Client: The target is the surface-adhesin protein E-like domain-containing protein from Trinickia dinghuensis.

Target sequence: MCASREAVRILQVLRNLLVMMAVITSTSRAYGADWLLAYKDRDGQTDYDRATMVRTGSIVKVWTRTDFMPPKRVAGFRELIGRMVTREIVDCSSRTPATGQETLFDGHLQAVFTWDGDPVFREVSPDSNGAALVMLMCD

Starting binder: DEDERELDRLARRFIDAARRYQSRRRGSSSAEAAELRRAMDEYSRAAEKLGDTDSAFFSIFQQAKENA

Folding the sequences together gives this model.
Amino acid sequence: MCASREAVRILQVLRNLLVMMAVITSTSRAYGADWLLAYKDRDGQTDYDRATMVRTGSIVKVWTRTDFMPPKRVAGFRELIGRMVTREIVDCSSRTPATGQETLFDGHLQAVFTWDGDPVFREVSPDSNGAALVMLMCD
Amino acid sequence: DEDERELDRLARRFIDAARRYQSRRRGSSSAEAAELRRAMDEYSRAAEKLGDTDSAFFSIFQQAKENA
């Protein structure tokens, strides 16, 4: 009888640990969850979110996140800019990107500016970050 | 530097014009669109003069240019 009471306590602890692990995993996925490296440059690193990437015919829609390392001075802002999050749309038939929403964050990840314009597909220079995104999404 | 301070002023004007245009987008007047275009053109000219065309604004600037 004493052994069964101790076994129940052990099982309850294990169950609670498993629930805590599941909650931690769920909250990680709630933050856009599957950031993969797109490219690095002198200013920092850009990732894309594979979990929310959508392909419809020749159109690929994806969120990108650029972390500036260190945070970067940008004209017109008092704050240093630490992160930029963009909605990118790539047309693989024309190999052109378009940007939808773009949000700039300071070094404490507080949003300081959001542009939510109509996406416009544009030609990009060879060896540009835009060309790298097109290659990554379309090839 | 006076040129860099002027660039900051023009970037601020561009940001403020973009905020006004977006806040009234469904009811924006032609005057708000024209101010955004003017602010964008002046910023772009100043940035080219200083060789500062590689900024976090590039995608915002391109979208604003095509919308205005």
């Amino acid at each position: 009888m004493c052994a069964s009471r101790e076994a129940v306590r052990i099982l309850q602890v294990l169950r609670n640990l498993l629930v805590m692990m599941a909650v931690i995993t769920s909250t990680s996925r709630a933050y856009g969850a599957d950031w993969l490296l797109a490219y690095k440059d002198r200013d920092g690193q850009t990732d894309y979110d594979r979990a929310t990437m959508v392909r419809t015919g020749s159109i690929v829609k994806v969120w990108t996140r650029t972390d500036f390392m260190p945070p970067k001075r940008v004209a017109g802002f008092r704050e240093l800019i630490g992160r930029m999050v963009t909605r990118e749309i790539v047309d693989c038939s024309s190999r052109t990107p378009a940007t939808g929403q773009e949000t700039l964050f300071d070094g404490h990840l507080q949003a300081v500016f959001t542009w939510d314009g109509d996406p416009v597909f544009r030609e990009v220079s060879p060896d540009s970050n835009g060309a790298a995104l097109v290659m990554l999404m379309c090839d | 530097d006076e040129d860099e301070r002027e660039l900051d002023r023009l970037a601020r004007r561009f940001i403020d014009a973009a905020r006004r245009y977006q806040s009234r987008r469904r009811g924006s007047s032609s005057a708000e669109a024209a101010e955004l275009r003017r602010a964008m053109d002046e910023y772009s000219r100043a940035a080219e003069k200083l060789g500062d065309t590689d900024s976090a604004f590039f995608s915002i600037f391109q979208q604003a240019k095509e919308n205005a």

Consultant: All structures and binding outcomes here are computed, not measured.

Client: The first step is A56I, in the binder's helix 3, where alanine only grazes the target's M84, E102 and L104. What happens to affinity?

Consultant: Predicted affinity rises, so this becomes the parent, the design that the next mutation builds on and is compared with. I56 rests against the target's F68, V74, M84 and L104, probably filling a hydrophobic patch that alanine is too small to cover.

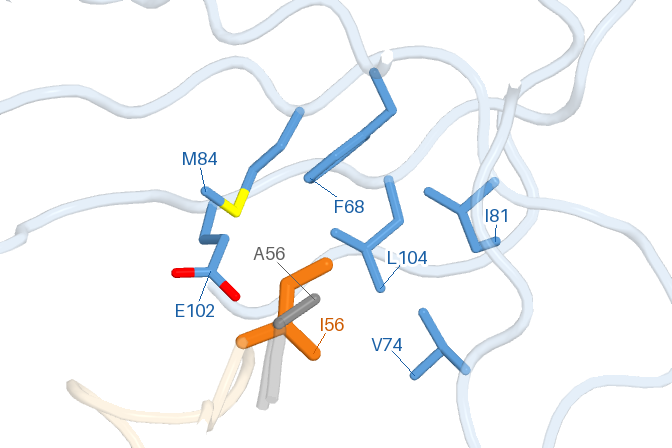
A56I, with the old side chain gray, the new one orange and target residues blue, including F68, V74, M84 and L104. Throughout, dashed lines are the polar contacts of just the one model drawn; the text counts only contacts that most of the models share.

Client: In the binder's helix 1, I15 touches the target's G76, F77 and F113. How would I15L change engagement?

Consultant: It strengthens modelled engagement and is kept. Leucine meets the same residues, so the contacts offer no clear explanation. Its different branching may fit the aromatic rings better, and leucine generally favors a helix more than isoleucine does.

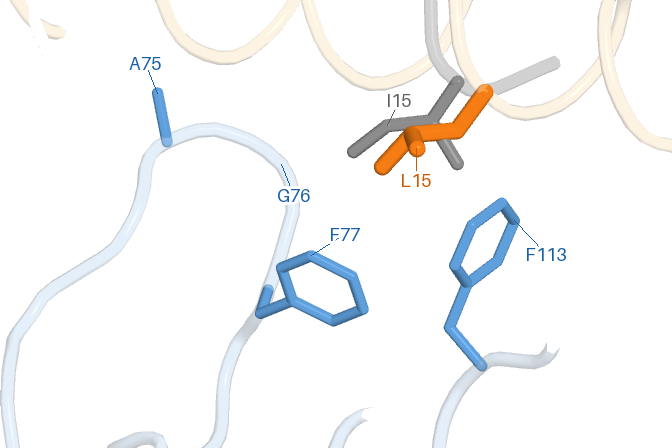
I15L beside the target's A75, G76, F77 and F113.

Client: Does I60Y make this a better binder? The helix 3 isoleucine lies against the target's F113 and W115.

Consultant: No, it is predicted to be a worse one, and the parent stays. Tyrosine keeps those partners and hydrogen-bonds to the target's E102. However, the binder's R25 and D54 lose their salt bridges to the target's D118 and K72, and its I56 leaves the target's F68. Fitting the larger ring into this parent may disturb its surroundings.

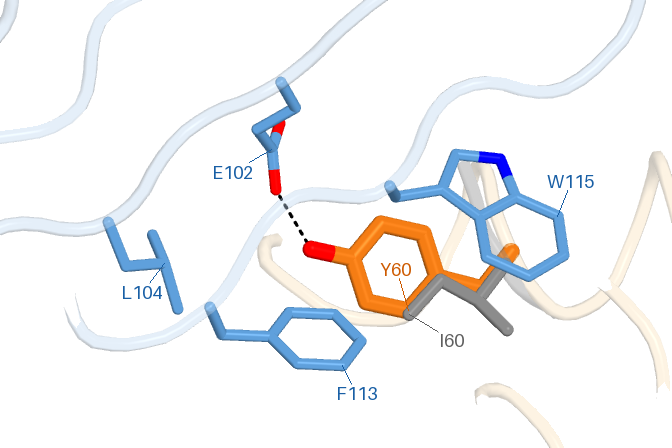
I60Y among the target's E102, L104, F113 and W115.

Client: The binder's S59, also in helix 3, touches the target's T99 and hydrogen-bonds to its E102. Would S59N hurt how the binder sticks?

Consultant: No real effect is predicted, so serine stays. Asparagine still touches T99 and bonds to the target's G100 backbone instead of E102, plausibly an even trade.

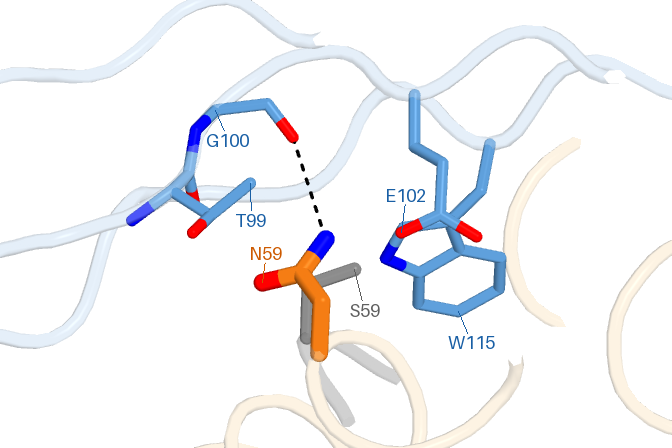
S59N near the target's T99, G100, E102 and W115.

Client: Does R26K tend to improve or spoil binding? This arginine sits in a binder loop, with no lasting hold on the target.

Consultant: It seems to do neither in the predictions, and is dropped. Lysine finds no partner either. The neighboring R25 loses its salt bridge to the target's D118 at no apparent cost.

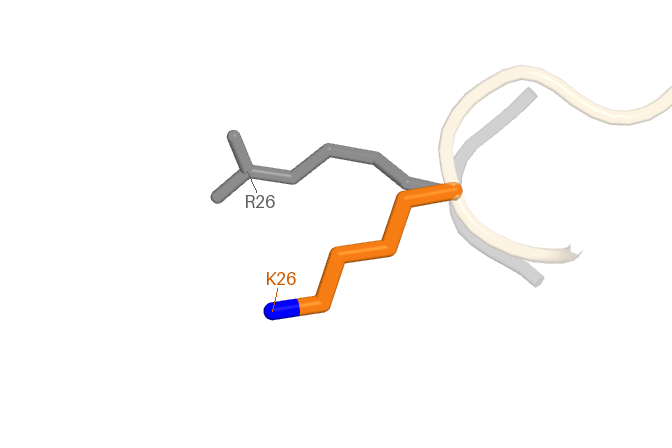
R26K, with no target residue close enough to draw.

Client: The binder's E66, late in helix 3, leans on the target's V120. Is the binder worse than the parent after E66N?

Consultant: No, it is expected to bind about the same, and the parent stands. Asparagine also reaches V120, which suggests that this contact needs no negative charge.

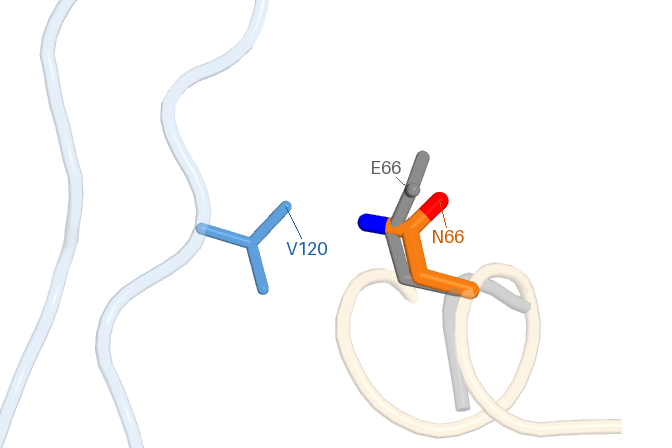
E66N next to the target's V120.

Client: The binder's Q63, in helix 3, touches the target's W115, G117 and D118, and hydrogen-bonds to the D118 backbone. What happens to affinity with Q63Y?

Consultant: Computed affinity holds steady, and glutamine stays. Tyrosine lies against W115 and D118 without that hydrogen bond, and its broad ring may make up the difference.

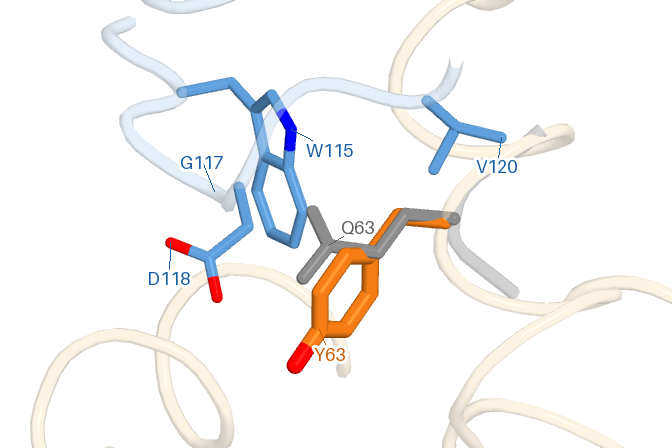
Q63Y with the target's W115, G117, D118 and V120.

Client: How would R25F change engagement? This binder loop arginine bonds to the target's D116 backbone and forms the salt bridge with D118.

Consultant: It leaves predicted engagement unchanged and is not kept. Phenylalanine makes no persistent contact, while the binder's Q63 gains hydrogen bonds to the target's W115 and T99 backbone. Either these compensate, or the arginine's contacts are worth little.

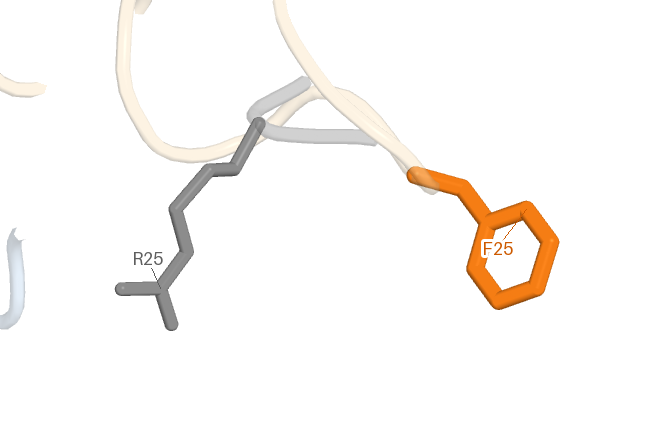
R25F, with the old binder laid onto the new pose and no target residue near enough to draw.

Client: Do L15N, Q62R and E66K together make a better binder? On the target, L15 contacts G76, F77 and F113, while in helix 3 Q62 skims V120 and R122, and E66 touches V120.

Consultant: No, a far worse one by prediction, so all are discarded. The variant cannot be placed reliably on the target, leaving its contacts unknown. A polar asparagine against aromatic rings is a plausible cause, as is added positive charge near the target's R122, but this step cannot separate them.

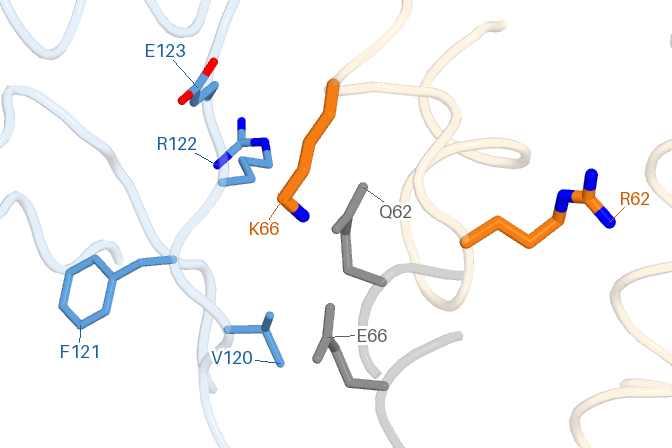
E66K and Q62R, with the variant laid onto the earlier design's pose, near the target's V120, F121, R122 and E123.

Client: Would L15G alone hurt how the binder sticks? It removes the leucine side chain facing the target's G76, F77 and F113.

Consultant: Yes, it's predicted to hurt badly, and leucine stays. Glycine only brushes G76, and the binder sits differently on the target. The leucine probably acts as a hydrophobic anchor, and glycine may also loosen the helix.

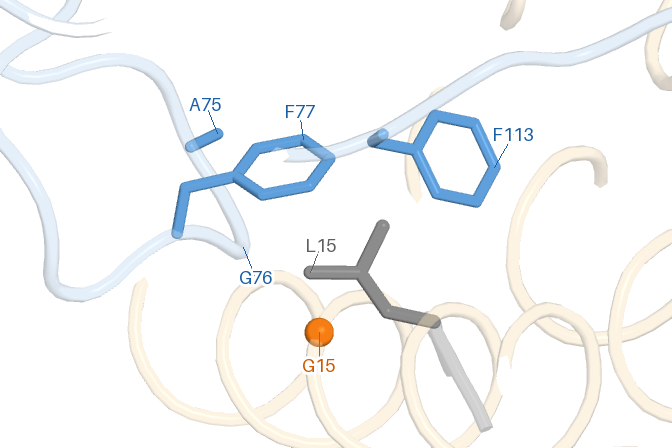
L15G opposite the target's A75, G76, F77 and F113.

Client: The next step combines A18M, A46Y and I60Y. The binder's A18, in helix 1, touches the target's W115; its A46, in helix 2, has no regular partner; and its I60 meets the target's F113 and W115. Does the combination improve or spoil binding?

Consultant: It improves predicted binding, and all three enter the parent. M18 reaches both F113 and W115, Y60 touches F113 and hydrogen-bonds to the target's E102, and Y46 stays off the interface. Since I60Y alone is unfavorable, its companions evidently matter. Methionine's longer reach over the aromatic pair is a plausible reason, but neither A18M nor A46Y is isolated here.

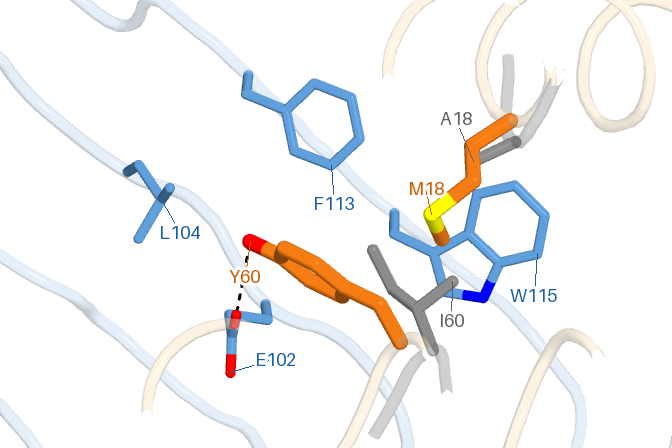
I60Y and A18M with the target's E102, L104, F113 and W115.

Client: In this parent, the binder's loop residue R26 still has no firm target contact. Is the binder worse after R26K?

Consultant: No, modelled binding is about the same, so arginine stays. Lysine also remains unengaged, and the binder's M18 slips off the target's F113 without evident penalty.

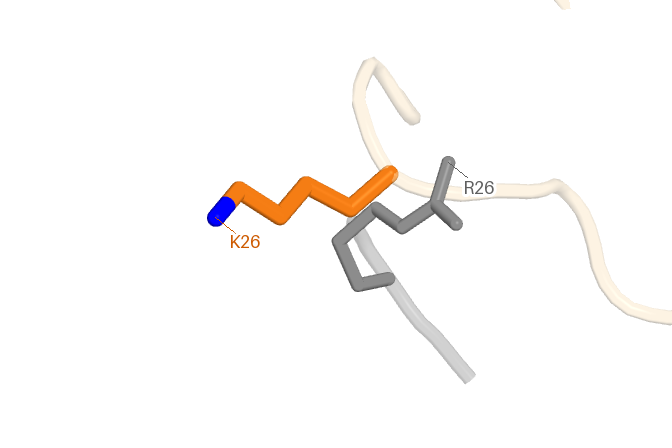
R26K, with the old binder laid onto the new pose and no target residue within drawing range.

Client: What happens to affinity if S59N is introduced now? The serine again touches the target's T99 and bonds to its E102.

Consultant: Predicted affinity falls, and the mutation is rejected. This time asparagine finds no stable contact, and the binder's Y60 loses its hydrogen bond to E102. With tyrosine next door, there may be less room for asparagine, so a mutation that is neutral in one parent can be costly in another.

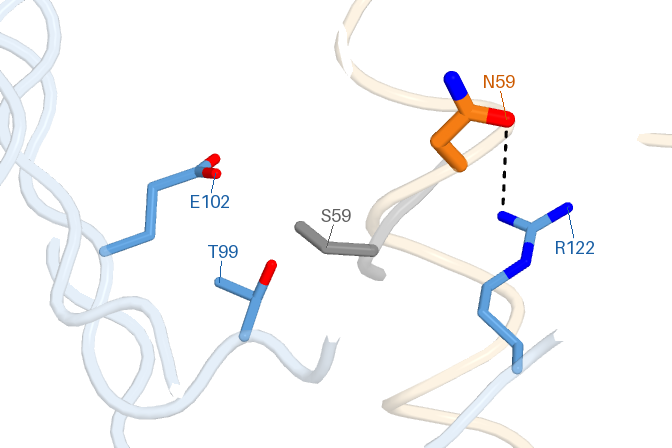
S59N near the target's T99, E102 and R122.

Client: The binder's M18 covers the target's F113 and W115. How would M18Q change engagement?

Consultant: It greatly weakens computed engagement, so methionine stays. No trustworthy bound arrangement emerges. Glutamine is similar in length but polar, which suggests that this aromatic surface needs a nonpolar partner.

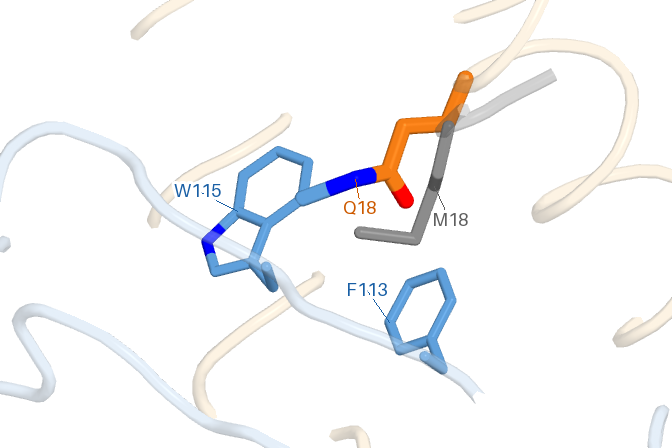
M18Q beside the target's F113 and W115.

Client: Do E4L, A11L and M18F, all in helix 1, make a better binder? On the target, E4 just reaches R73, A11 sits against A75, and M18 meets F113 and W115.

Consultant: No, it is predicted to be far worse, and the parent is retained. The binder's placement is too uncertain to read contacts from. Leucine at 11 or a rigid ring at 18 could crowd the interface, but no single mutation can be blamed.

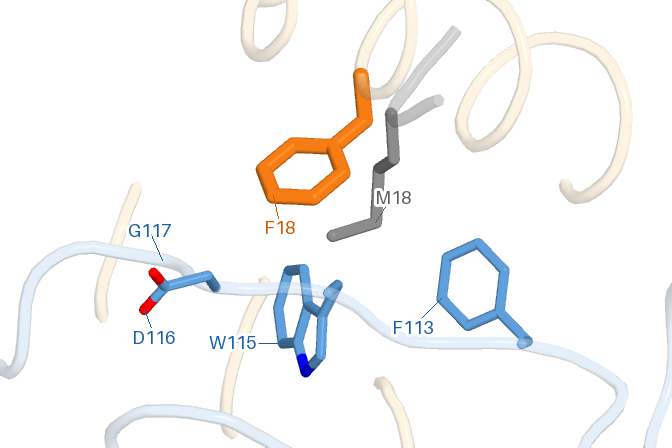
M18F with the target's F113, W115, D116 and G117.

Client: Would Y43F hurt how the binder sticks? This helix 2 tyrosine makes no sustained contact with the target.

Consultant: No, it is actually predicted to help, and it joins the parent. Phenylalanine is off the interface too. Elsewhere, the binder's Y60 and Q62 gain contact with the target's W115 and V120 respectively, while its S59 loses the bond to the target's E102. Removing the hydroxyl may adjust how the helices fit together, though no direct contact explains the gain.

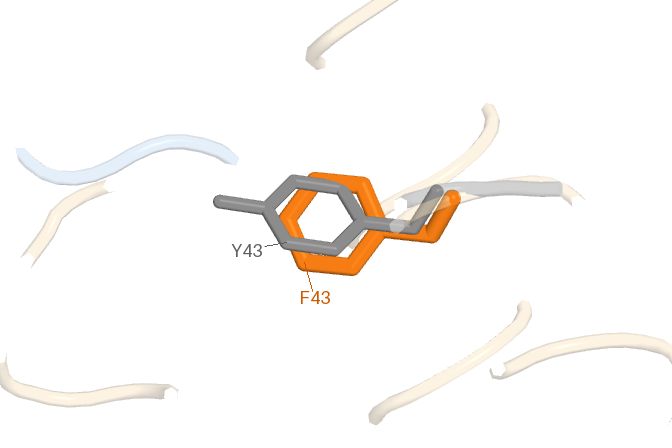
Y43F, with no target residue near enough to show.

Client: The binder's S23, in helix 1, has no consistent target partner. Does S23R tend to improve or spoil binding?

Consultant: Neither, by prediction, so serine stays. Even the longer arginine fails to engage the target, which probably explains the indifference.

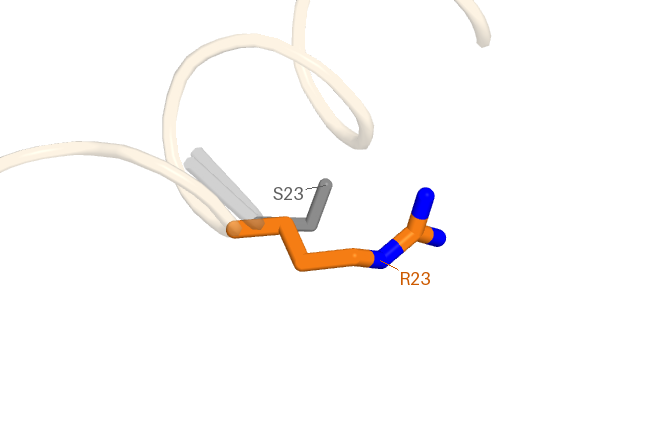
S23R, with no target residue close enough to appear.

Client: The binder's Q62 now rests on the target's V120 and R122. Is the binder worse than the parent after Q62E?

Consultant: No, it is expected to bind about the same, and glutamine remains. Glutamate only grazes V120 and forms no salt bridge with R122. A nearby opposite charge does not guarantee a pairing.

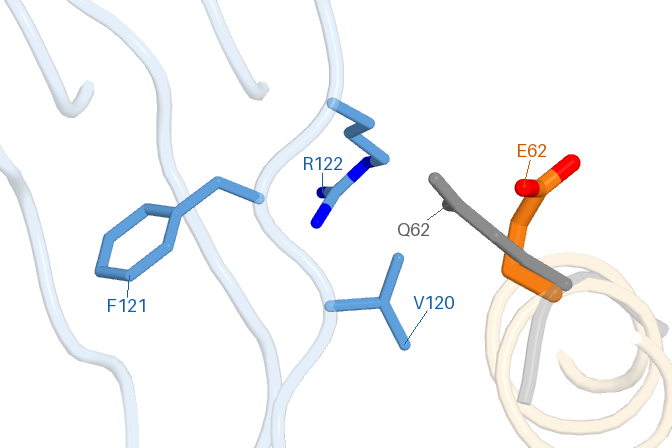
Q62E near the target's V120, F121 and R122.

Client: What happens to affinity with R26K in this parent, where the loop arginine again lacks a lasting target contact?

Consultant: Predicted affinity holds steady, and the parent is unchanged. Lysine keeps the charge and stays unengaged, so the target probably sees little difference.

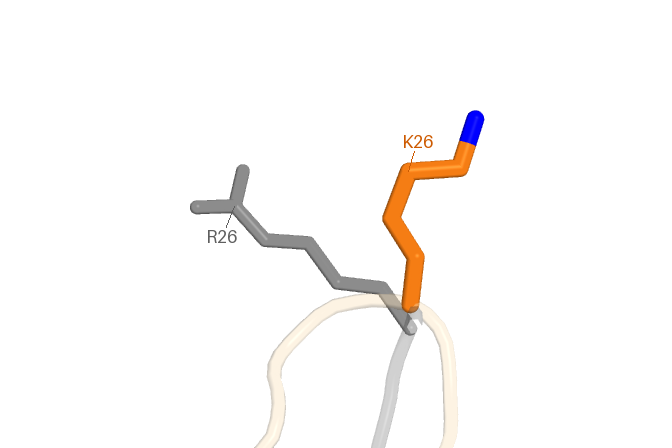
R26K, with no target residue near enough to be drawn.

Client: Which design is best overall?

Consultant: The one carrying I15L, A18M, Y43F, A46Y, A56I and I60Y. It is predicted to bind far better than the start, with a confidently modelled interface.

Final binder: DEDERELDRLARRFLDAMRRYQSRRRGSSSAEAAELRRAMDEFSRYAEKLGDTDSIFFSYFQQAKENA

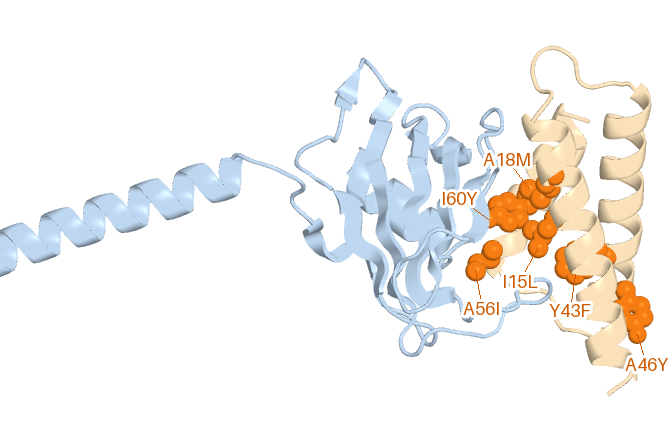
The whole final complex, with the target pale blue, the binder pale orange and side chains that differ from the start as orange spheres.

Client: What does this target want from a binder?

Consultant: The predictions favor nonpolar side chains from helices 1 and 3 over the target's hydrophobic surface: leucine at binder position 15 against F77 and F113, methionine at 18 against F113 and W115, and isoleucine at 56 against F68, M84 and L104. Tyrosine at 60 links the target's aromatic pair to its E102, but is favored only in the company of M18 and Y46, and then prefers serine to asparagine at 59. Away from the interface, phenylalanine is favored over tyrosine at 43.

Polar contacts border this core. The binder's D8 and D54 pair with the target's R73 and K72, and its Q22 bonds to the target's backbone at T114 and D116, though no step tests their worth. Binder positions 23, 25, 26, 62, 63 and 66 tolerate the single mutations tried without gaining from them.

The predictions argue most strongly against glycine at 15 and polar glutamine at 18. Asparagine at 15 with added positive charge at 62 and 66 is also best avoided, as are leucines at 4 and 11 with phenylalanine at 18, though each of those warnings applies to the combination.